# Antibody edits against a KTSC domain-containing protein

The target is a KTSC domain-containing protein from Eubacteriales, possibly a single domain of it. The site is mostly helical, with acidic and hydrophobic side chains, and the binder is an antibody Fv.

Target sequence: MEDINKKFFVQDIPCTIQLQVHQWKVVFSYNGEVVCLKICREGALPEYYVRTAAEWMVEEYLEDRRFEELCQSMS

Starting binder: VH: QVQLVQSGAEVRKPGASVKVSCKASGDTSTDYILSWVRQAPGQGLEWMGSIRDSSGKAAYAQKFQGRVTITADESTSTAYMELSSLRSEDTAIYYCARPLHLDFALGSWGKGTLVTVSS VL: DIQMTQSPSTLSASIGDRVTITCRASEGVYDYLAWYQQKPGKAPKLLIYKADTLQSGAPSRFSGSGSGTDFTLTISSLQPDDFATYYCQQYDKFPWTFGGGTKLEIK

Folding the sequences together gives this model.
């Protein structure tokens, strides 16, 4: 049994870690769209780090999107 | 802790350009946004523009569009603001500021650079 | 552009007073509202972000409230160090805009 917490929140956004076809992925919804980010291949990281990596990837995604949205609001 | 060190005071004539630098020191391992805010003597605060350090993408207030250029050199952790076609109304203290982690409120500020535009 | 209307522009108060400063946005900004303190000759200093969250190192006598368009900064018991100019700022949309400031003076 893998000992990771596959469901978590980043900035009140519910996120789920999934293993799909030997790829760890994180899935969440942003602005009404489902977003799926590839974390790593199964076995590429110690599994207890997969949750931490997922959190960082979602945080980076949100920051990038929020800055882009700010820029687009001006044009 | 991130410290923002700005270049020294500048004096310019109308029509000239000025370029102010802002160097980040301390923990600069994360990508971030840098903003430029100015304050004319005895006046309030005015956002000029922001840049995302890693991408080089910048946004500018409409008032300065065409006159301001904000750039970043990630290798030296230094950002620049260049303002052209200077007028006396551009006399101000120019601040760089960095947001908090995971929030865009401006948590760290440079000490400011006085730019004086006079005949 | 979102206009930030801050009131009062000048406020005279005594040490120990409860002080309230208001800020109104011309359109909703959710809770993306910050408060800054500025003393003469110094850069602004962040006090409150996300409308009601106290910045690390800021004195607990400062509090923020509000959402949408109407926001308040409160100083529960005014201290000598609190005489300064205060600015609100929305950071929901570019261009980011500041209120005109409130100068807090000794009565």
């Amino acid at each position: 049994m893998e000992d990771i917490n596959k469901k978590f929140f980043v900035q009140d956004i519910p996120c789920t870690i999934q293993l799909q076809v030997h790829q760890w992925k994180v899935v969440f919804s942003y602005n009404g769209e489902v977003v799926c980010l590839k974390i790593c291949r199964e076995g590429a990281l110690p599994e207890y780090y997969v949750r931490t990596a997922a959190e960082w990837m979602v945080e980076e995604y949100l920051e990038d999107r929020r800055f882009e949205e700010l820029c687009q609001s001006m044009s | 802790q991130v410290q923002l060190v700005q270049s020294g005071a500048e004096v310019r004539k109308p029509g000239a350009s000025v370029k102010v630098s802002c160097k980040a020191s301390g923990d600069t391992s994360t990508d971030y946004i840098l903003s430029w805010v100015r304050q004319a003597p005895g006046q309030g605060l005015e956002w000029m523009g922001s840049i995302r350090d890693s991408s080089g993408k910048a946004a500018y207030a409409q008032k300065f569009q065409g006159r301001v250029t904000i750039t970043a050199d990630e290798s030296t952790s230094t950002a620049y603001m260049e303002l052209s076609s200077l007028r006396s109304e551009d006399t101000a203290i120019y601040y760089c500021a960095r947001p908090l982690h995971l929030d865009f409120a401006l948590g760290s500020w440079g000490k400011g650079t006085l730019v004086t535009v006079s005949s | 552009d979102i206009q930030m209307t801050q009131s009062p522009s000048t406020l005279s108060a005594s040490i120990g007073d409860r002080v309230t400063i208001t800020c109104r946005a011309s359109e909703g900004v959710y809770d993306y509202l910050a408060w800054y303190q500025q003393k003469p000759g110094k850069a602004p200093k962040l006090l409150i972000y996300k409308a009601d969250t106290l910045q690390s190192g800021a004195p607990s006598r400062f509090s923020g409230s509000g959402s949408g368009t109407d926001f308040t900064l409160t100083i529960s018991s005014l201290q000598p160090d609190d005489f300064a100019t205060y600015y609100c700022q929305q950071y929901d949309k570019f261009p980011w805009t500041f209120g005109g400031g409130t100068k807090l003076e000794i009565k």

Heavy- and light-chain residues carry the prefixes H: and L:, target residues carry none, and numbering is sequential along each chain. All structures and binding outcomes here are computed, not measured. Each round edits the best design so far, called the parent sequence.

## Around target F67

Round 1 makes Y to F at position L:91, which grazes L70, and F to S at position L:94, which lies against F67, L70, C71 and M74. The predicted grip loosens sharply. No reliable pose emerges; serine probably cannot cover this hydrophobic patch, though either edit may contribute.

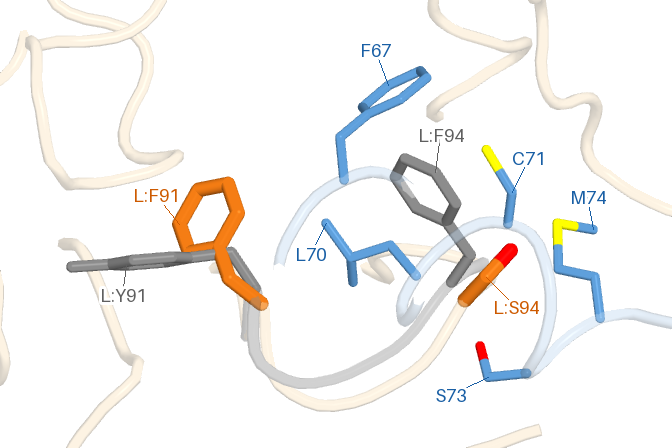
F to S at L:94 and Y to F at L:91, overlaid on the parent pose near F67, L70 and M74, with old side chains gray, new ones orange and target residues blue. The close-ups each come from a single predicted structure, whose polar contacts are dashed; the text follows the consensus of the predictions, so the two can differ.

Round 2 combines I to D at position H:33, R to K at position H:52 and F to A at position L:94. All three old residues touch F67, and H:R52 also forms a salt bridge with D64. Predicted binding drops. The pose is uncertain, but stripping hydrophobic cover from F67 is a plausible cause.

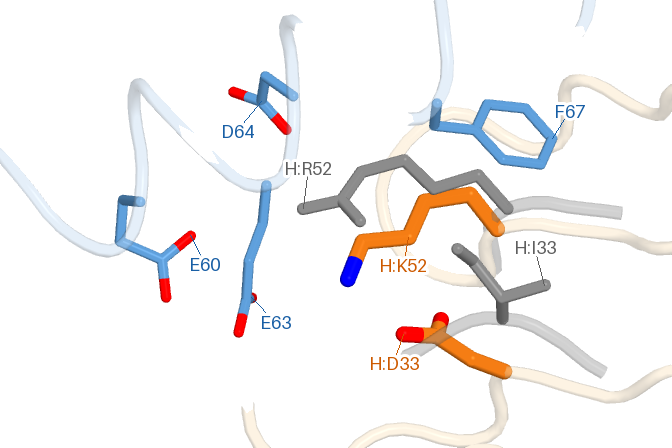
R to K at H:52 and I to D at H:33, overlaid on the parent pose near D64 and F67.

Round 3 tries I to L at position H:33, which rests on F67, and S to P at position H:50, which only brushes it. Binding falls, per the model. The binder cannot be placed reliably; proline may distort the local backbone, or leucine may fit poorly.

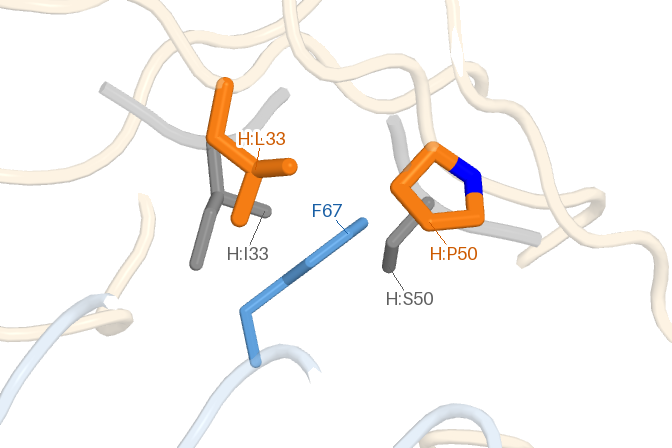
I to L at H:33 and S to P at H:50, beside F67.

Round 4 edits that lightly touching serine alone, S to N at position H:50. Relative to the parent sequence, predicted binding deteriorates, again without a dependable pose. Both replacements tried here are bulkier than serine, so space may be tight.

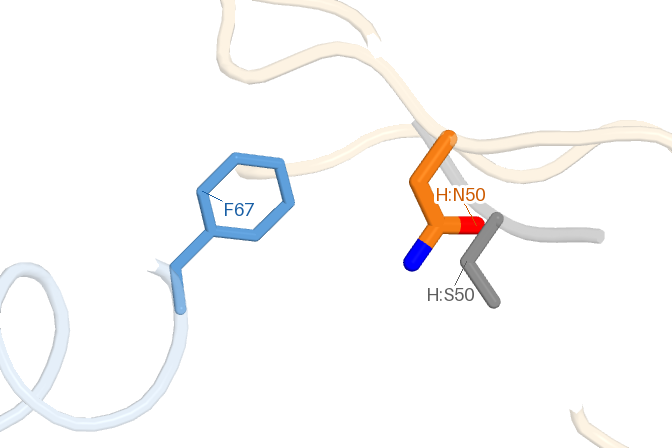
S to N at H:50, beside F67.

## The CDR3 loops, from E59 to L70

Round 5 makes L to M at position H:102, which lies against E59 and E63. Predicted binding is improved, and this variant becomes the parent sequence. H:M102 keeps those contacts, reaches Q11 and L62, and makes backbone hydrogen bonds to Q11 and E63, while H:H101 gains a hydrogen bond to E59. The longer, flexible side chain probably lets the loop settle closer.

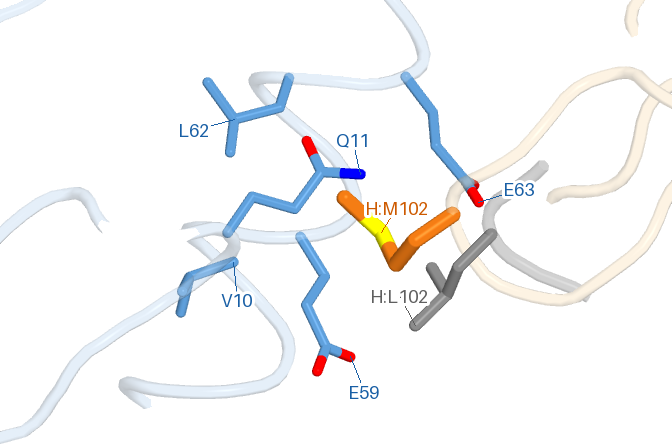
L to M at H:102, with V10, Q11, E59, L62 and E63.

Round 6 makes A to I at position H:59, which grazes C71 and M74; F to L at position H:104, which covers R66, F67 and L70; and Y to V at position L:91, which has a backbone hydrogen bond to R66. The result is a large predicted affinity loss. No trustworthy pose remains, and removing two aromatic rings may hollow out the interface.

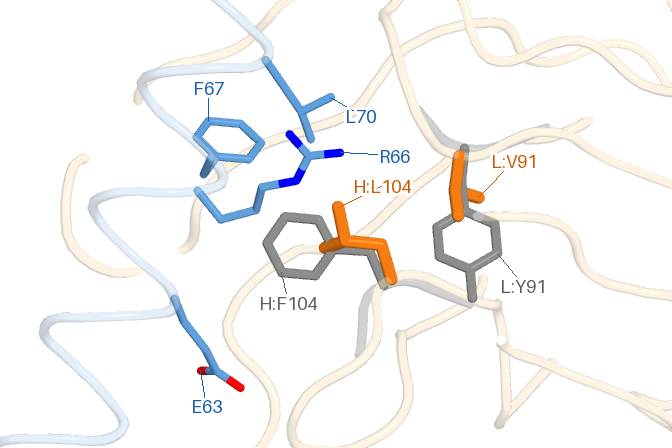
F to L at H:104 and Y to V at L:91, overlaid on the parent pose near R66, F67 and L70.

Round 7 combines K to R at position H:57, M to T at position H:102 and F to D at position H:104. The lysine touches F67 and C71 and pairs with E68, the methionine bridges Q11 and the helix, and the phenylalanine covers R66, F67 and L70. The modelled grip loosens. H:R57 keeps the lysine's contacts, but H:T102 has no stable partner. H:D104 pairs with R66, which L:D92 gives up, and sits near the like-charged E63. Lost CDR-H3 packing is the likely cost.

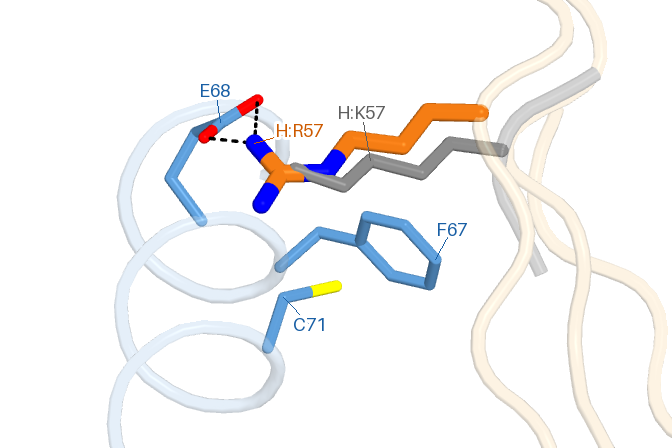
K to R at H:57, with F67, E68 and C71.

Round 8 makes Y to N at position L:91 and D to W at position L:92. Both old residues make backbone hydrogen bonds to R66, and the aspartate adds a salt bridge. Predicted binding drops steeply, leaving no credible pose. Losing tyrosine or adding bulky tryptophan may reshape the loop that holds R66.

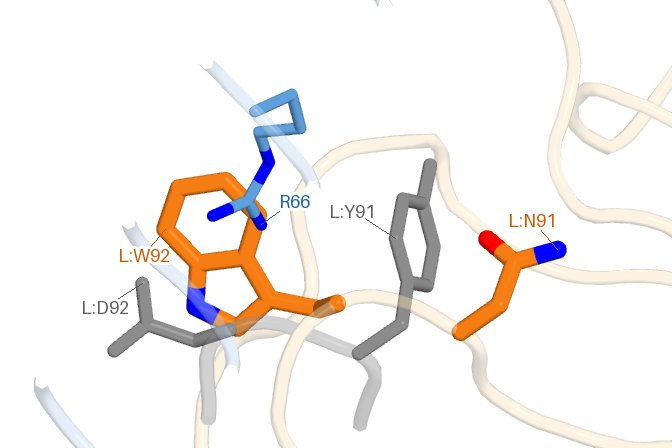
D to W at L:92 and Y to N at L:91, beside R66.

## CDR-H1 and the acidic residues

Round 9 tries D to N at position H:31, close to the like-charged E60, and P to A at position H:99, which has no lasting target contact. Binding rises, per the model, and both edits enter the parent sequence. H:N31 hydrogen-bonds to E60, H:A99 stays clear of the target, and H:R52 trades packing against D64 for a salt bridge with E63. Relieved charge repulsion is a likely reason, though alanine could help indirectly.

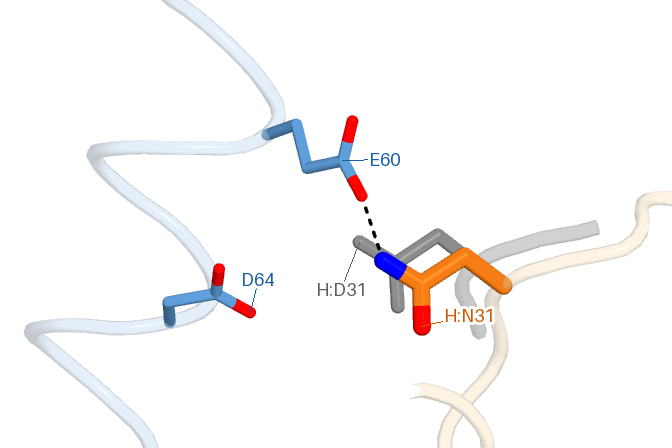
D to N at H:31, with E60 and D64.

Round 10 makes S to Y at position H:29, which has no regular target partner. Against the parent sequence, predicted binding is about unchanged, so the edit is left out. The tyrosine hydrogen-bonds to E63 and H:N31 rests against E60, but an exposed bond may gain little over one to water.

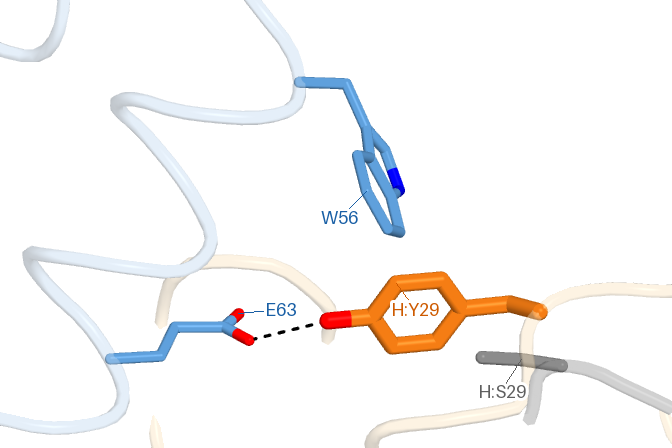
S to Y at H:29, with W56 and E63.

## CDR-L3 and its heavy-chain neighbours

Round 11 makes K to Q at position L:93, which skims L70 and S73. Predicted binding is preserved, and the parent sequence stands. Glutamine touches the same residues just as lightly, suggesting that the charge matters little.

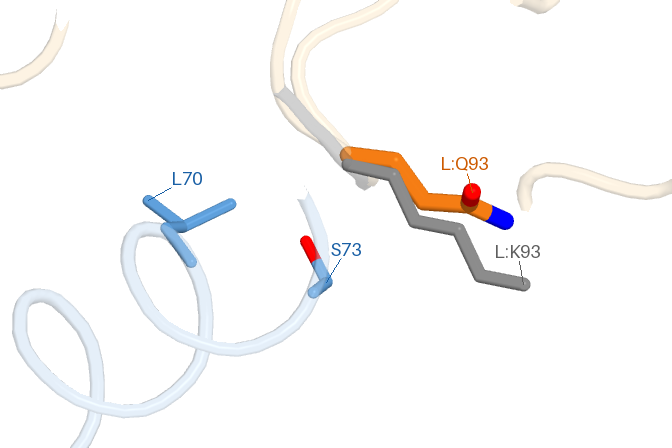
K to Q at L:93, with L70 and S73.

Round 12 pairs Y to T at position L:91, whose backbone bonds to R66, with F to L at position L:94, which covers the F67 to M74 patch and now has a backbone hydrogen bond to S73. Predicted affinity suffers a large loss, with no reliable pose. Every variant replacing L:Y91 has fared this way, hinting that tyrosine supports the loop, though it is never edited alone.

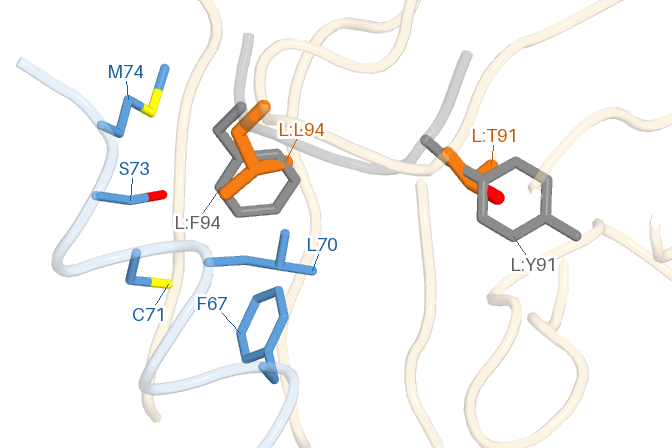
F to L at L:94 and Y to T at L:91, near F67, L70 and M74.

Round 13 combines F to N at position H:104, which lies across E63, R66, F67 and L70, with K to Q at position L:93, which skims L70 and S73. The predicted grip weakens greatly. H:N104 holds no stable contact, L:Q93 only grazes L70, and H:H101 loses its packing against E59. Since the glutamine alone is neutral, losing the ring is the probable cause.

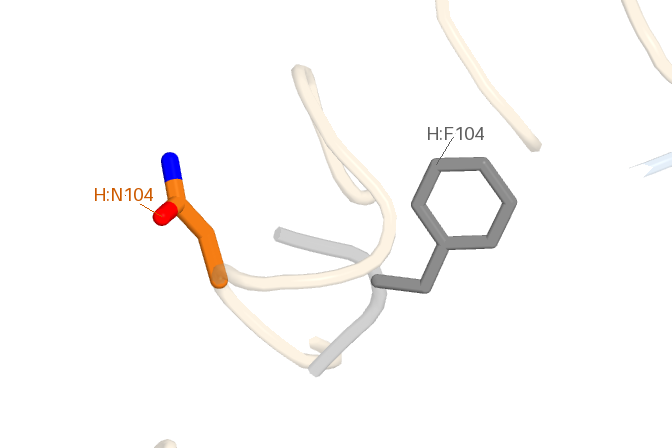
F to N at H:104, with the old binder laid onto the new pose and no target residue near enough to draw.

Round 14 makes S to Y at position H:54, which brushes D64, and D to G at position L:92, which holds R66 by backbone and salt bridge. Predicted binding stays level, and neither edit is kept. H:Y54 finds no steady partner, while L:G92 retains the backbone bond, so the salt bridge appears dispensable.

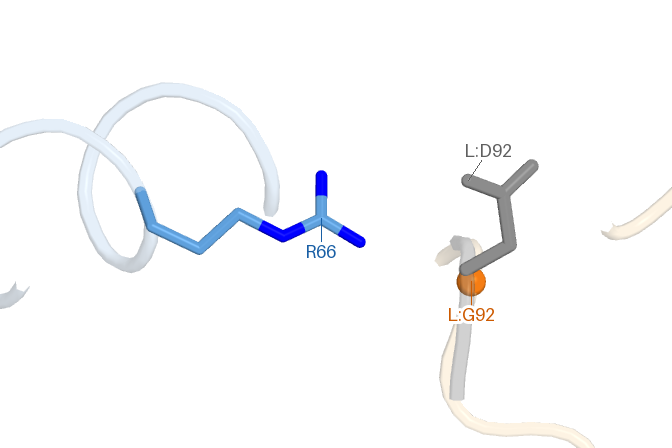
D to G at L:92, beside R66.

Round 15 tries I to L at position H:51, which grazes F67; H to K at position H:101, which rests on and hydrogen-bonds to E59; and F to R at position L:94, over the hydrophobic patch. Binding plunges, per the model. No pose is dependable, and burying a charge at L:94 is one plausible cause.

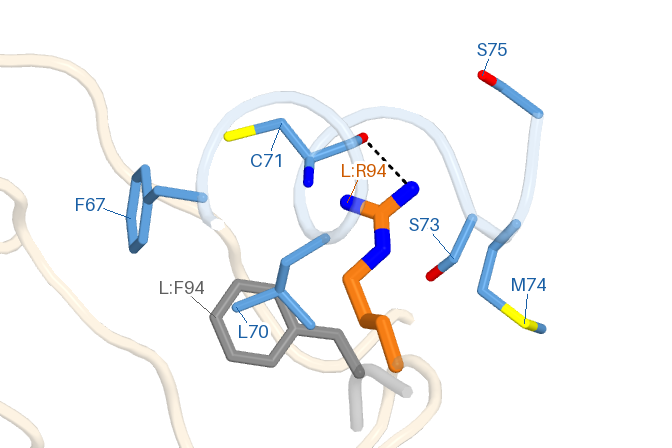
F to R at L:94, near F67, L70, C71 and M74.

## Both flanks of the helix

Round 16 makes I to V at position H:33, against F67; K to R at position H:57, which touches F67 and C71 and pairs with E68; and W to Y at position L:96, against L70. Relative to the parent sequence, predicted binding improves, and all three edits carry forward. Each keeps its partners, H:N31 packs against E60, and L:D92 loses its salt bridge. The contacts do not explain the gain or single out an edit.

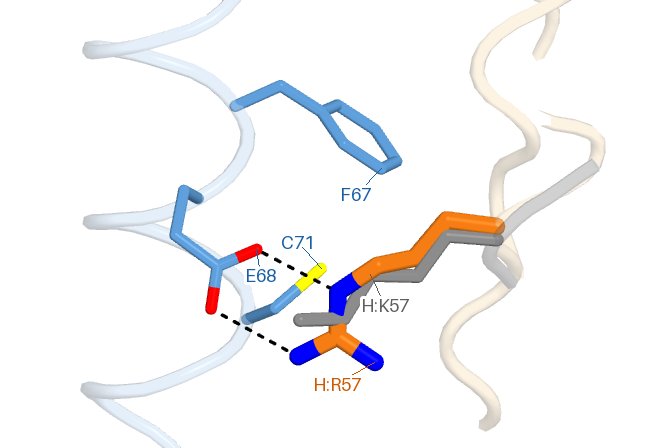
K to R at H:57, with F67, E68 and C71.

Round 17 repeats S to Y at position H:29, where serine still lacks a target partner. Predicted binding is again maintained, and the parent sequence stays. The hydrogen bond to E63 returns, apparently adding little.

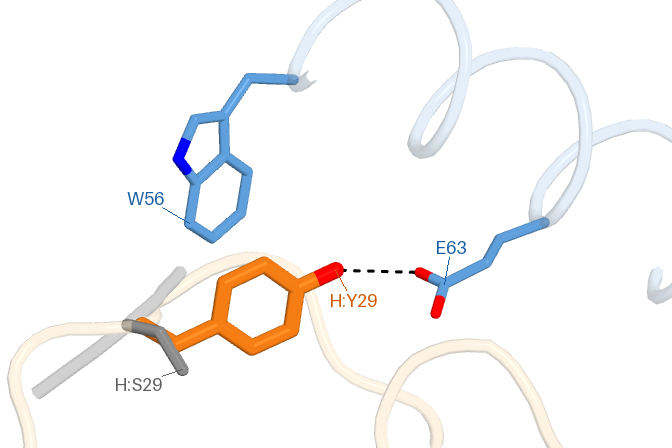
S to Y at H:29, with W56 and E63.

Round 18 pairs I to T at position H:51, which grazes F67, with F to L at position L:94, which covers F67, L70, C71 and M74. The variant shows a predicted affinity loss. H:T51 still grazes F67, but L:L94 no longer reaches it, and L:D92 loses its backbone bond to R66. These losses seem to outweigh new contacts from H:R52 to E60, H:S54 to D64 and H:R57 to E68.

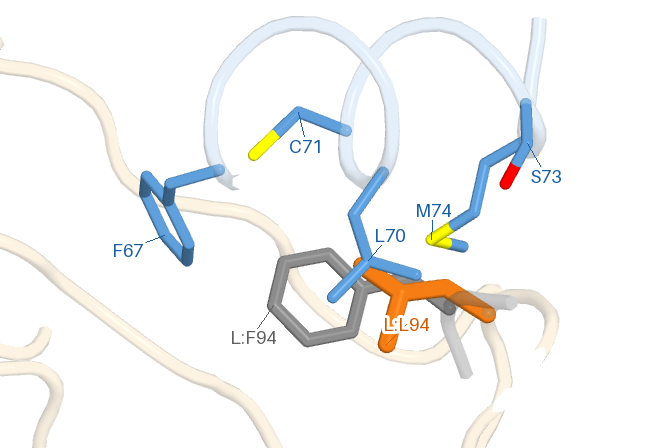
F to L at L:94, with F67, L70, C71, S73 and M74.

## What the target wants

The best design is the round 16 variant, which also carries the edits of rounds 5 and 9. It is predicted to bind far better than the start, with moderate confidence in its interface.

Final binder: VH: QVQLVQSGAEVRKPGASVKVSCKASGDTSTNYVLSWVRQAPGQGLEWMGSIRDSSGRAAYAQKFQGRVTITADESTSTAYMELSSLRSEDTAIYYCARALHMDFALGSWGKGTLVTVSS VL: DIQMTQSPSTLSASIGDRVTITCRASEGVYDYLAWYQQKPGKAPKLLIYKADTLQSGAPSRFSGSGSGTDFTLTISSLQPDDFATYYCQQYDKFPYTFGGGTKLEIK

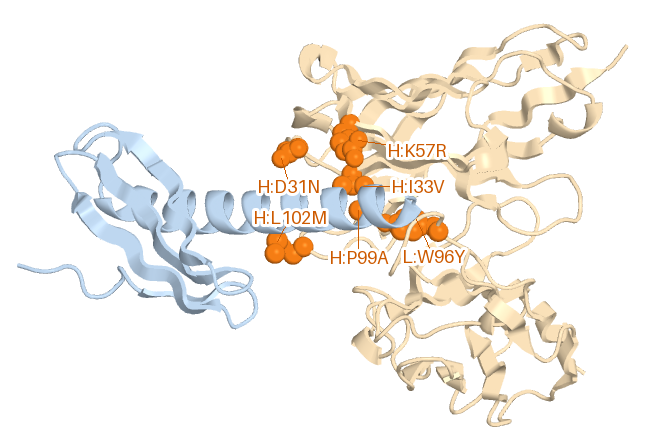
The final complex, with the target pale blue, the binder pale orange and side chains that differ from the start as orange spheres.

The predictions favor hydrophobic cover over F67, L70, C71 and M74, centred on phenylalanines at H:104 and L:94. Around them sit valine at H:33, tryptophan at H:47, a small serine at H:50 and tyrosine at L:96. Methionine at H:102 extends the interface to Q11 and L62.

Along the acidic residues, they favor neutral or positive partners: asparagine at H:31 for E60, histidine at H:101 for E59, and arginines at H:52 for E63 and D64 and at H:57 for E68. R66 is held by the backbone of L:91 and L:92, with tyrosine best retained at L:91.

The predictions discourage smaller or polar replacements for the two phenylalanines, extra bulk at H:50, and acidic side chains facing E60 or E63. Edits at H:29 and L:93 make little computed difference.